Shaping an antibody interface against a bacterial HPr domain

The target was a bacterial HPr domain-containing protein, with this sequence: MSAAPTVEKQFTVRSELGLHARPAGRLASIAGRFECEITLGRGDEWVSGSSVLSILCLAAIQGTTLRVRAIGADAEQAVMELGALIESEDDEANSGSA

The starting design was an antibody Fv: VH: QVQLQESGPGLVKPSETLSLTCTVSGGSISSGYYLWGWIRQPPGKGLEWIGSILQGVAPFYNPSLKSRVTISVDTSKNQFSLKMNSMTAADTAVYYCARTELIATRGSGARLIASLDYWGQGTLVTVSS VL: QSALTQPPSVSGAPGQRVAISCTGSSANIGGEDFIHWYQQLPRTAPKLLIYGYNKRPSGVPDRFSGSQSGTSASLVITGLQPEDEADYFCQSLDVNSGIEVFGTGTKVTVL

Predicted structure:
Amino acid sequence: MSAAPTVEKQFTVRSELGLHARPAGRLASIAGRFECEITLGRGDEWVSGSSVLSILCLAAIQGTTLRVRAIGADAEQAVMELGALIESEDDEANSGSA
Amino acid sequence: QVQLQESGPGLVKPSETLSLTCTVSGGSISSGYYLWGWIRQPPGKGLEWIGSILQGVAPFYNPSLKSRVTISVDTSKNQFSLKMNSMTAADTAVYYCARTELIATRGSGARLIASLDYWGQGTLVTVSS
Amino acid sequence: QSALTQPPSVSGAPGQRVAISCTGSSANIGGEDFIHWYQQLPRTAPKLLIYGYNKRPSGVPDRFSGSQSGTSASLVITGLQPEDEADYFCQSLDVNSGIEVFGTGTKVTVL
């Protein structure tokens, strides 16, 4: 919340199934690895990037524009990695789907 | 059409670990819009949520039980399980497995309907020496 | 996490109206959290009765209705029938934490 670096970028949901529980879980897991505060925004609604259920509340279908905001030491890395996941297709080929 | 069935021992000795399994039929445990959970009810008393799991995500636990509870999923058997360590007489209860359906309500803000739509019949677990 | 508060019992004659309150606090009912209701007939598992504060699953009669304002909810049974004698529980899930909490339960007695 202070003067710490803030990075914010927009990304588009590409998965035909939207940001359902599995990609939401991956987002929350990855967000938890960074040393920064991460939030996801849809319009004026902002939720914690570390909460799977809060991410699902965004109801982000294919084509939805989400903003990723990160505040902290590794904020730029966090935004880029989360953004890549948001824009990935839901085509994982192996046991990760289990 | 979905059905849930608890299985496991009805009697557990004090200090031992309870192990219960819930078998899901008529639907897939791997579906991305359900939590799979455990609830207990001591005889004559109310319902206490123990924990829930979203497949592929770390489980959610009741903070008062978290130190001794583990919930896990076995997708190959379409089952999820409860382990509860250090059982005492106070843990005697009917144990239910249940499914929480997650419905995102687009257009009404960031809201999530999360209701327990299917329940198992319950299994009594008695903790006694 | 504390339980949602419900009256221990309510009663009514057949055909009458009864109401069951469910009261939480900001600590266990967030501004975006729905209240759901479950009916538990004697010696049976609970069954979903009302979800999303006011929606009925298929097969639930329209004499059951729900409402919610902030952290408080109400279940209303009109035209009370003998088979409505049961325990009723409210429940909510905190979207941020994933923690679920049940109400203390209300026994409905049909006189």

Residues are numbered sequentially along each chain. All structures and outcomes came from computer prediction, and none was measured.

The starting design sat mainly on a short target helix running from Val52 to Leu58. Heavy-chain Phe60 and light-chain Leu93 and Val95 gathered around target Leu53, while heavy-chain Ala110 and Leu112 covered target Cys57. Light-chain Val95 and Asn96 made backbone hydrogen bonds to target Ser51, and Asn96 also bonded to target Ser54. Heavy-chain Tyr33, Leu54 and Val57 rested on target His20, Ala21 and Val52, respectively. Each round of replacements was made on, and compared with, the best design so far, called the reference.

1. Heavy-chain F60Y with light-chain L93R made predicted binding weaker. Both original residues, in CDR-H2 and CDR-L3, had lain against target Leu53, and the variant could not be placed reliably. A hydroxyl and a charge may have suited that nonpolar side chain poorly.

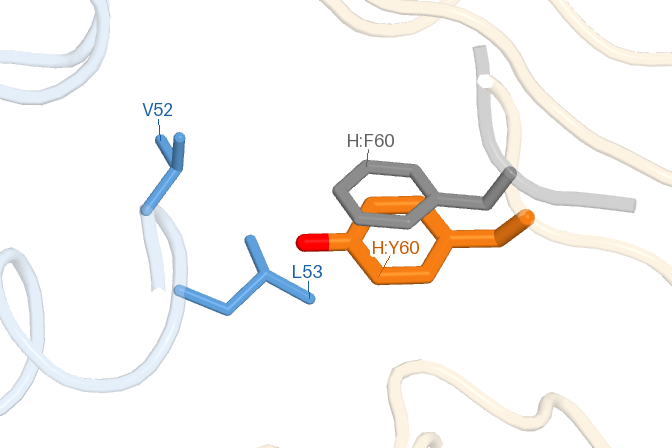
Heavy-chain F60Y, with the old side chain gray, the new one orange, and target Val52 and Leu53 blue. Dashes in these pictures mark polar contacts in a single prediction; only those that persist from model to model count as bonds in the text.

2. Heavy-chain Y33F and A110V were predicted to be harmless. In CDR-H1, the aromatic ring traded target His20 for Leu56. In CDR-H3, valine reached target Glu45 as well as Cys57. The extra packing brought no evident advantage, and neither replacement was kept.

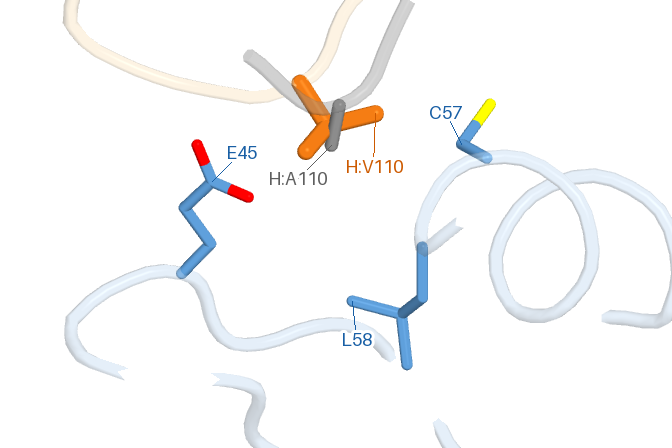
Heavy-chain A110V beside target Glu45, Cys57 and Leu58.

3. With heavy-chain G32K and light-chain L93D, computed binding went down sharply. The glycine had only grazed target Ala21, whereas the leucine had covered target Leu53. No dependable pose emerged, but the cost of burying a carboxylate against leucine was a plausible cause.

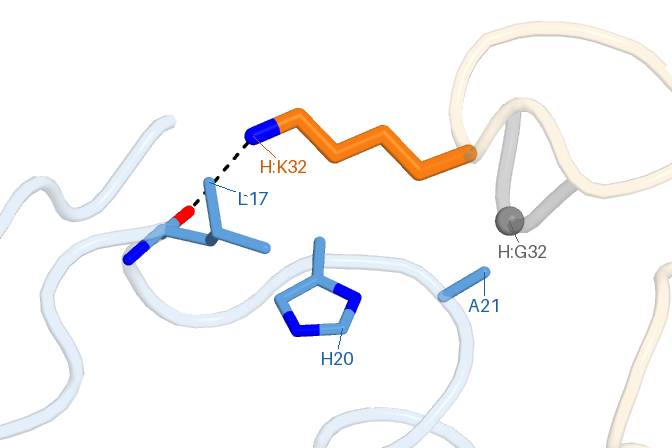
Heavy-chain G32K near target Leu17, His20 and Ala21.

4. Light-chain L93Y and V95S were predicted to be very harmful. Both positions had touched target Leu53, and the variant's placement was uncertain. Enlarging one side chain while making the other small and polar may have spoiled their joint fit.

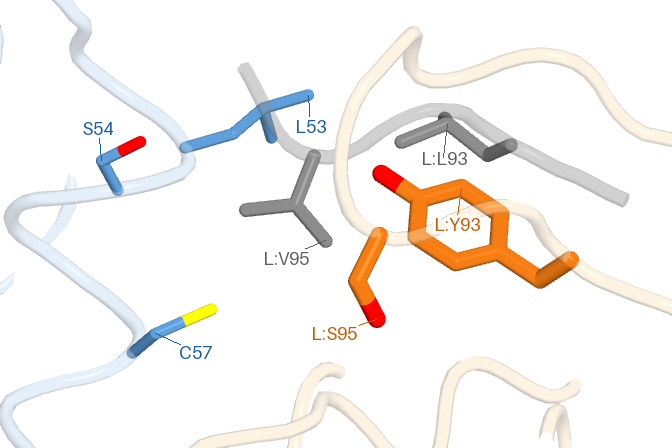
Light-chain V95S and L93Y with target Leu53, Ser54 and Cys57.

5. Heavy-chain Y33A left predicted binding about the same. Alanine gave up the contact with target His20 and found no steady substitute, which suggested that the ring contributed little. The starting design remained the reference.

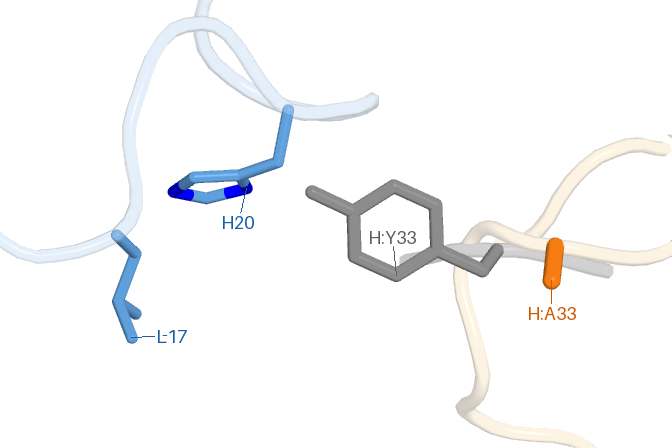
Heavy-chain Y33A near target Leu17 and His20.

6. Heavy-chain R106T with light-chain V95P and G98F was predicted to diminish binding greatly. The arginine and glycine had only brushed target Arg42 and Leu53, but the valine's backbone had bonded to target Ser51. Proline lacks an amide hydrogen and constrains a loop, so it may have broken that bond, although no reliable pose was available to show this.

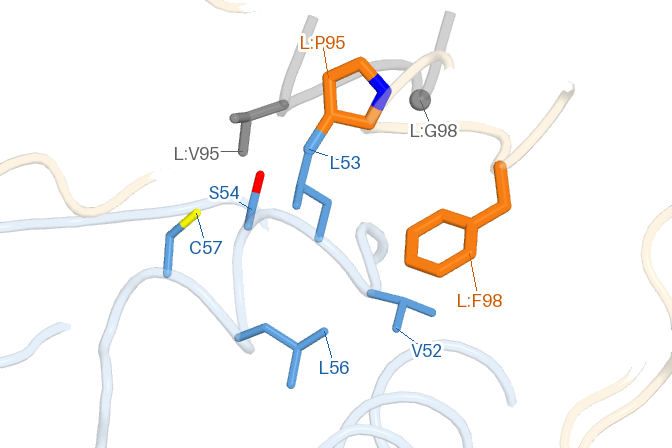
Light-chain V95P and G98F with target Val52, Leu53 and Ser54.

7. Computed binding held roughly steady with heavy-chain G109R and A110L plus light-chain V95I. The new leucine spread over target Glu45, Val47 and Cys57, while the arginine hardly reached Glu45. Isoleucine retained the backbone bond to target Ser51 but lost valine's packing. Gains and losses may have cancelled, and nothing was carried forward.

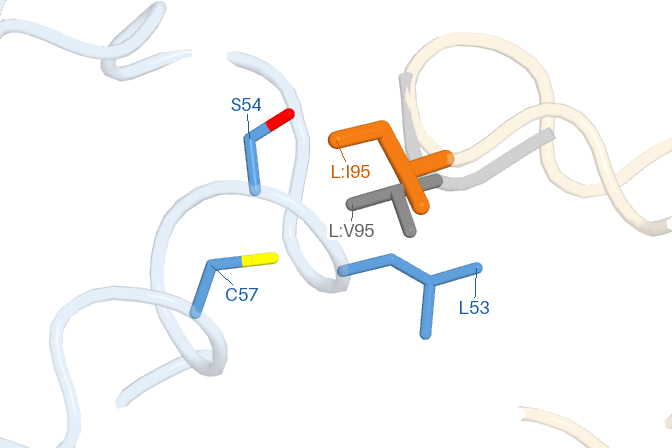
Light-chain V95I beside target Leu53, Ser54 and Cys57.

8. Heavy-chain L112Y was predicted to be harmful. This CDR-H3 leucine had sat against target Cys57, and with tyrosine the complex had no trustworthy arrangement. The larger, hydroxyl-tipped ring probably fitted the space poorly.

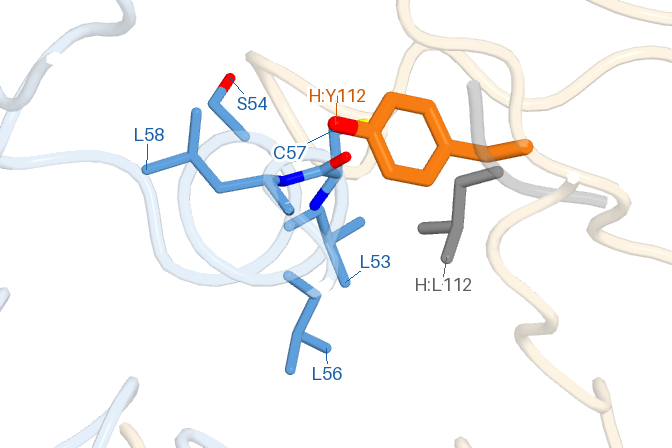
Heavy-chain L112Y laid onto the earlier design's pose, with target Leu53, Leu56 and Cys57.

9. Light-chain E32R made predicted binding stronger. The CDR-L1 glutamate had made no lasting contact. Arginine formed a salt bridge with target Glu45, hydrogen-bonded to the backbone of target Trp46 and lay against target Cys57. Its length and positive charge apparently suited this acidic edge of the site. Heavy-chain Arg106 also gained a bond to the backbone of target Ala59, and this variant became the reference.

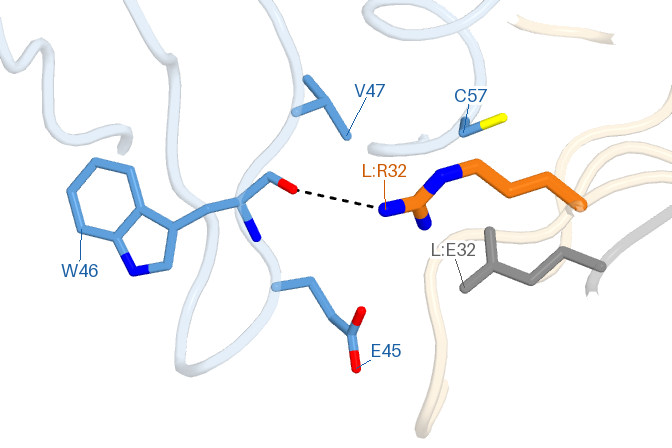
Light-chain E32R with target Glu45, Trp46, Val47 and Cys57.

10. Heavy-chain L102R sent computed binding far down. The CDR-H3 leucine had only skimmed target Leu53 and Leu56, yet the arginine variant could not be positioned with confidence. A long cationic side chain was probably hard to accommodate beside those leucines.

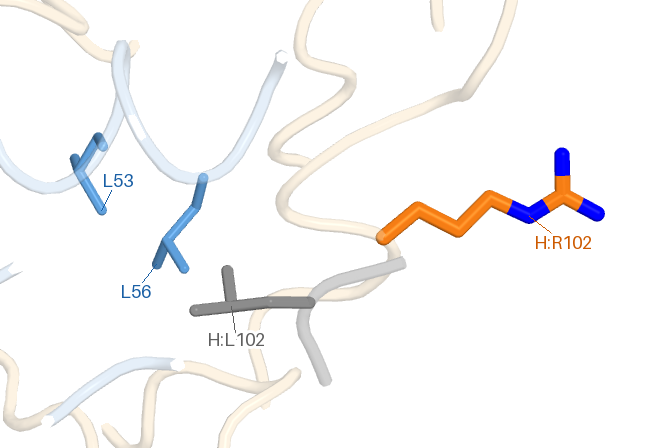
Heavy-chain L102R near target Leu53 and Leu56.

11. Heavy-chain G107D was predicted to be harmless, and was not kept. Glycine had lain at the fringe of target Arg42. Aspartate made no steady contact, so the nearby opposite charge did not yield a salt bridge.

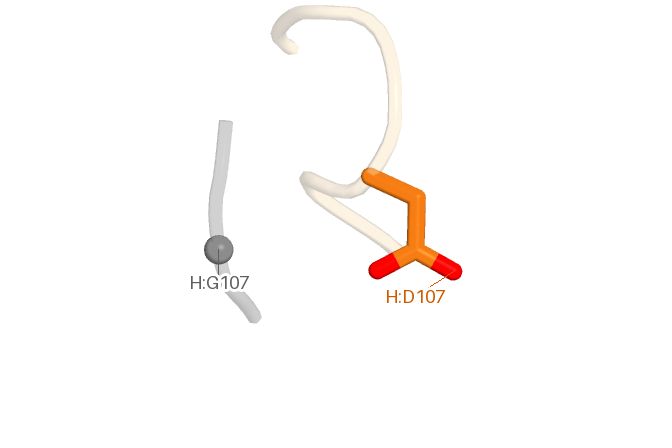
Heavy-chain G107D, with the old binder laid onto the new pose.

12. Predicted binding was weaker with heavy-chain A110L and the light-chain reversion R32E. Leucine added packing on target Val47 and Leu58, but glutamate lost all of the arginine's contacts, including the bridge to target Glu45. Since the same leucine had been tolerated in round 7, the reversion was the likelier cause.

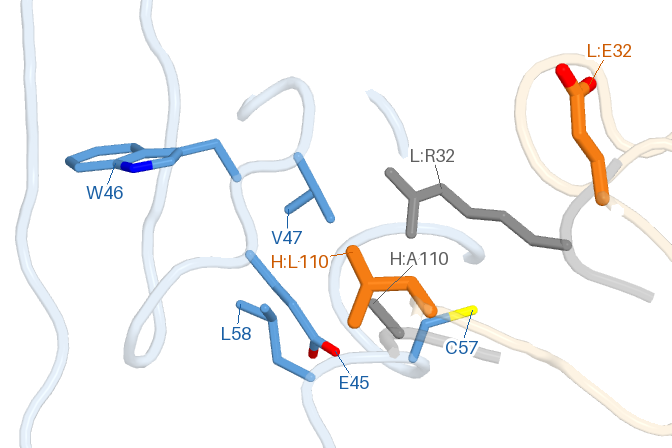
Heavy-chain A110L and light-chain R32E with target Glu45, Trp46, Val47, Cys57 and Leu58.

13. Heavy-chain F60Q and L102E with light-chain L93Y were predicted to diminish binding. All three original residues had bordered target Leu53. In a shifted pose, glutamine hydrogen-bonded to target Ser51 and the Val52 backbone, glutamate to the target Ala21 backbone, and tyrosine to target Ser51 and Ser54. These bonds apparently did not repay the lost nonpolar packing, including that of heavy-chain Phe60 on target Leu53 and heavy-chain Leu54 on target Ala21.

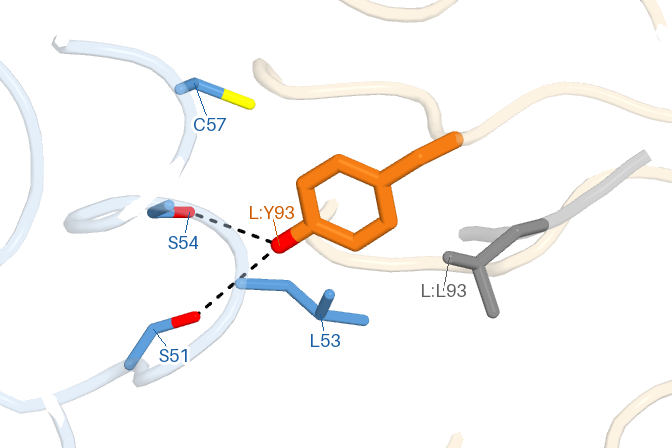
Light-chain L93Y with target Ser51, Leu53, Ser54 and Cys57.

14. Heavy-chain L54K and R106F with light-chain G98R made predicted binding much weaker. The leucine had covered target Ala21 and Val52, the arginine had bonded to target Ala59, and the glycine had just reached target Leu53. No credible pose resulted. New charges beside nonpolar surface may have been responsible, though the three effects could not be separated.

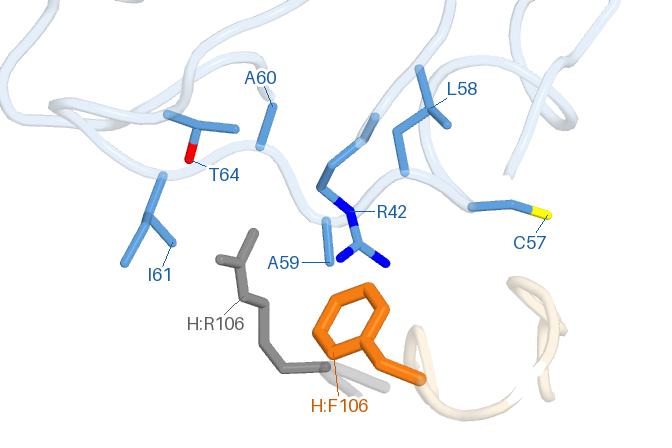
Heavy-chain R106F laid onto the earlier design's pose, with target Arg42, Ala59 and Ile61.

15. Computed binding went down with heavy-chain Y33K and light-chain R32G. Neither new residue held on to the target, so the contact with its His20 and the bridge to its Glu45 both disappeared. Because the tyrosine had seemed dispensable in round 5, suspicion again fell on the missing arginine.

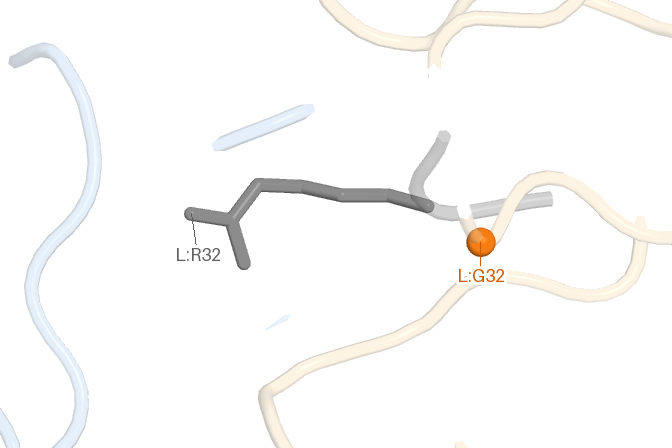
Light-chain R32G, with the old binder laid onto the new pose.

16. Heavy-chain S30T and G32D were predicted to boost binding, and both entered the reference. Position 30 made no steady contact before or after. Where glycine had merely grazed target Ala21, aspartate nestled against target His20 and Ala21 and hydrogen-bonded to the histidine. A short carboxylate is a good partner for an imidazole, which offered a plausible explanation, although G32D was not tested alone.

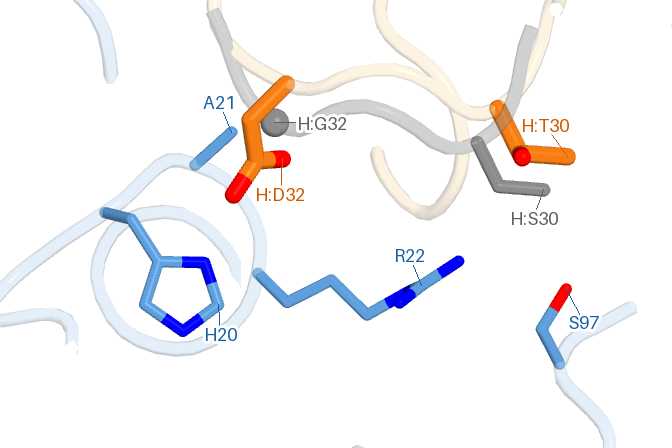
Heavy-chain G32D and S30T with target His20, Ala21 and Arg22.

17. Heavy-chain R111W was predicted to be strongly harmful. Both side chains only skirted target Cys57, so direct contacts did not explain so large a change. Elsewhere, light-chain Arg32 lost its packing on Cys57 and heavy-chain Arg106 its bond to target Ala59, while heavy-chain Asp32 gained a salt bridge with target Arg22. An indirect effect on CDR-H3 shape was possible.

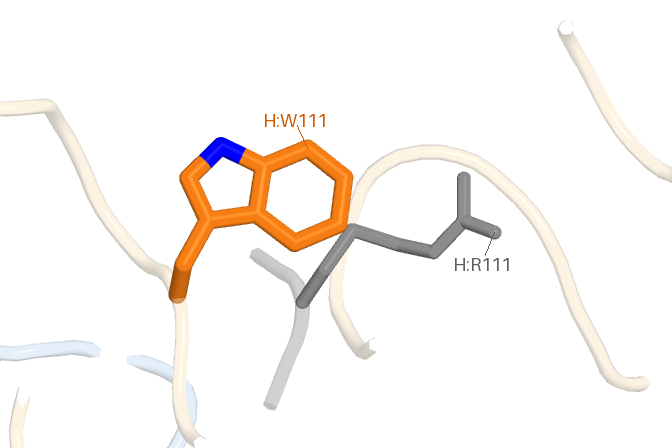
Heavy-chain R111W in close-up.

18. Heavy-chain Y33N, R106D and G109A were together predicted to be helpful, giving a new reference. Asparagine let go of target His20, and alanine, like glycine, scarcely touched target Glu45. Aspartate surrendered the arginine's contacts with target Ala59 and Ile61, but removed a positive charge from beside target Arg42. Heavy-chain Asp32 gained a bond to the target Ala21 backbone, and heavy-chain Leu54 settled on target Val52, while heavy-chain Ala110 left target Cys57. Reduced repulsion and better seating of CDR-H1 may both have contributed.

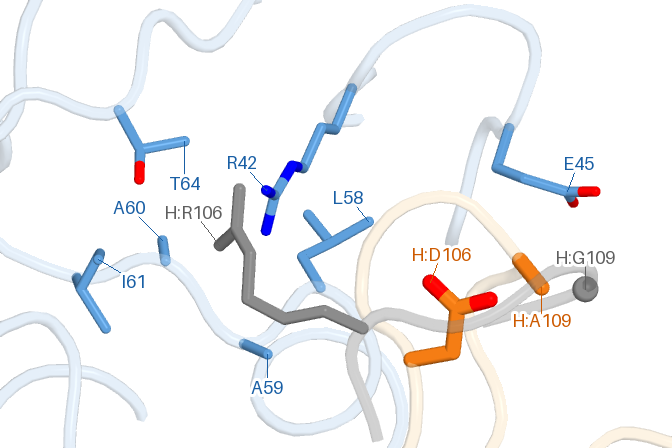
Heavy-chain R106D and G109A with target Arg42, Glu45, Ala59 and Ile61.

The best design overall came from round 18: VH: QVQLQESGPGLVKPSETLSLTCTVSGGSITSDNYLWGWIRQPPGKGLEWIGSILQGVAPFYNPSLKSRVTISVDTSKNQFSLKMNSMTAADTAVYYCARTELIATDGSAARLIASLDYWGQGTLVTVSS VL: QSALTQPPSVSGAPGQRVAISCTGSSANIGGRDFIHWYQQLPRTAPKLLIYGYNKRPSGVPDRFSGSQSGTSASLVITGLQPEDEADYFCQSLDVNSGIEVFGTGTKVTVL

It carried light-chain E32R and heavy-chain S30T, G32D, Y33N, R106D and G109A. Its interface was modelled with confidence, and its predicted binding was far stronger than that of the starting design.

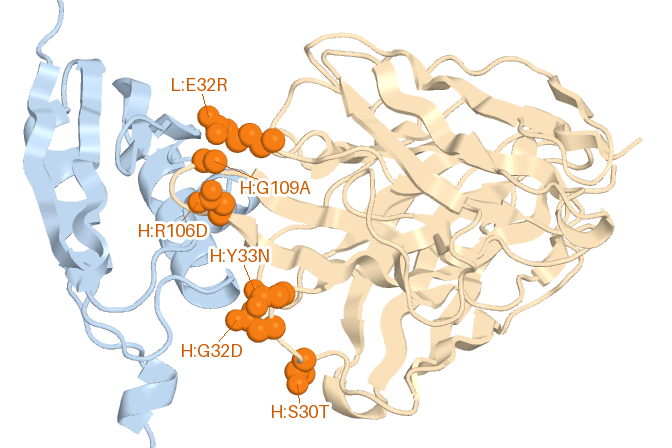
The whole final complex, with the target pale blue, the binder pale orange, and side chains that differ from the start as orange spheres.

For this target, the predictions favored a nonpolar center. Heavy-chain Phe60 and Leu102 and light-chain Leu93 and Val95 surrounded target Leu53, heavy-chain Leu112 covered target Cys57, and heavy-chain Leu54 lay on target Ala21 and Val52. The backbone of light-chain Val95 and Asn96 held target Ser51. Around that center, they favored specific polar partners: a long, positive side chain at light-chain 32 for target Glu45, probably a short acidic one at heavy-chain 32 for target His20, and possibly no positive charge at heavy-chain 106 near target Arg42. Heavy-chain 33 and 110 tolerated several side chains. The predictions disfavored designs that put charged or polar groups into the center, or bulky aromatics at heavy-chain 111 and 112, and added contacts alone were no guarantee of stronger computed binding.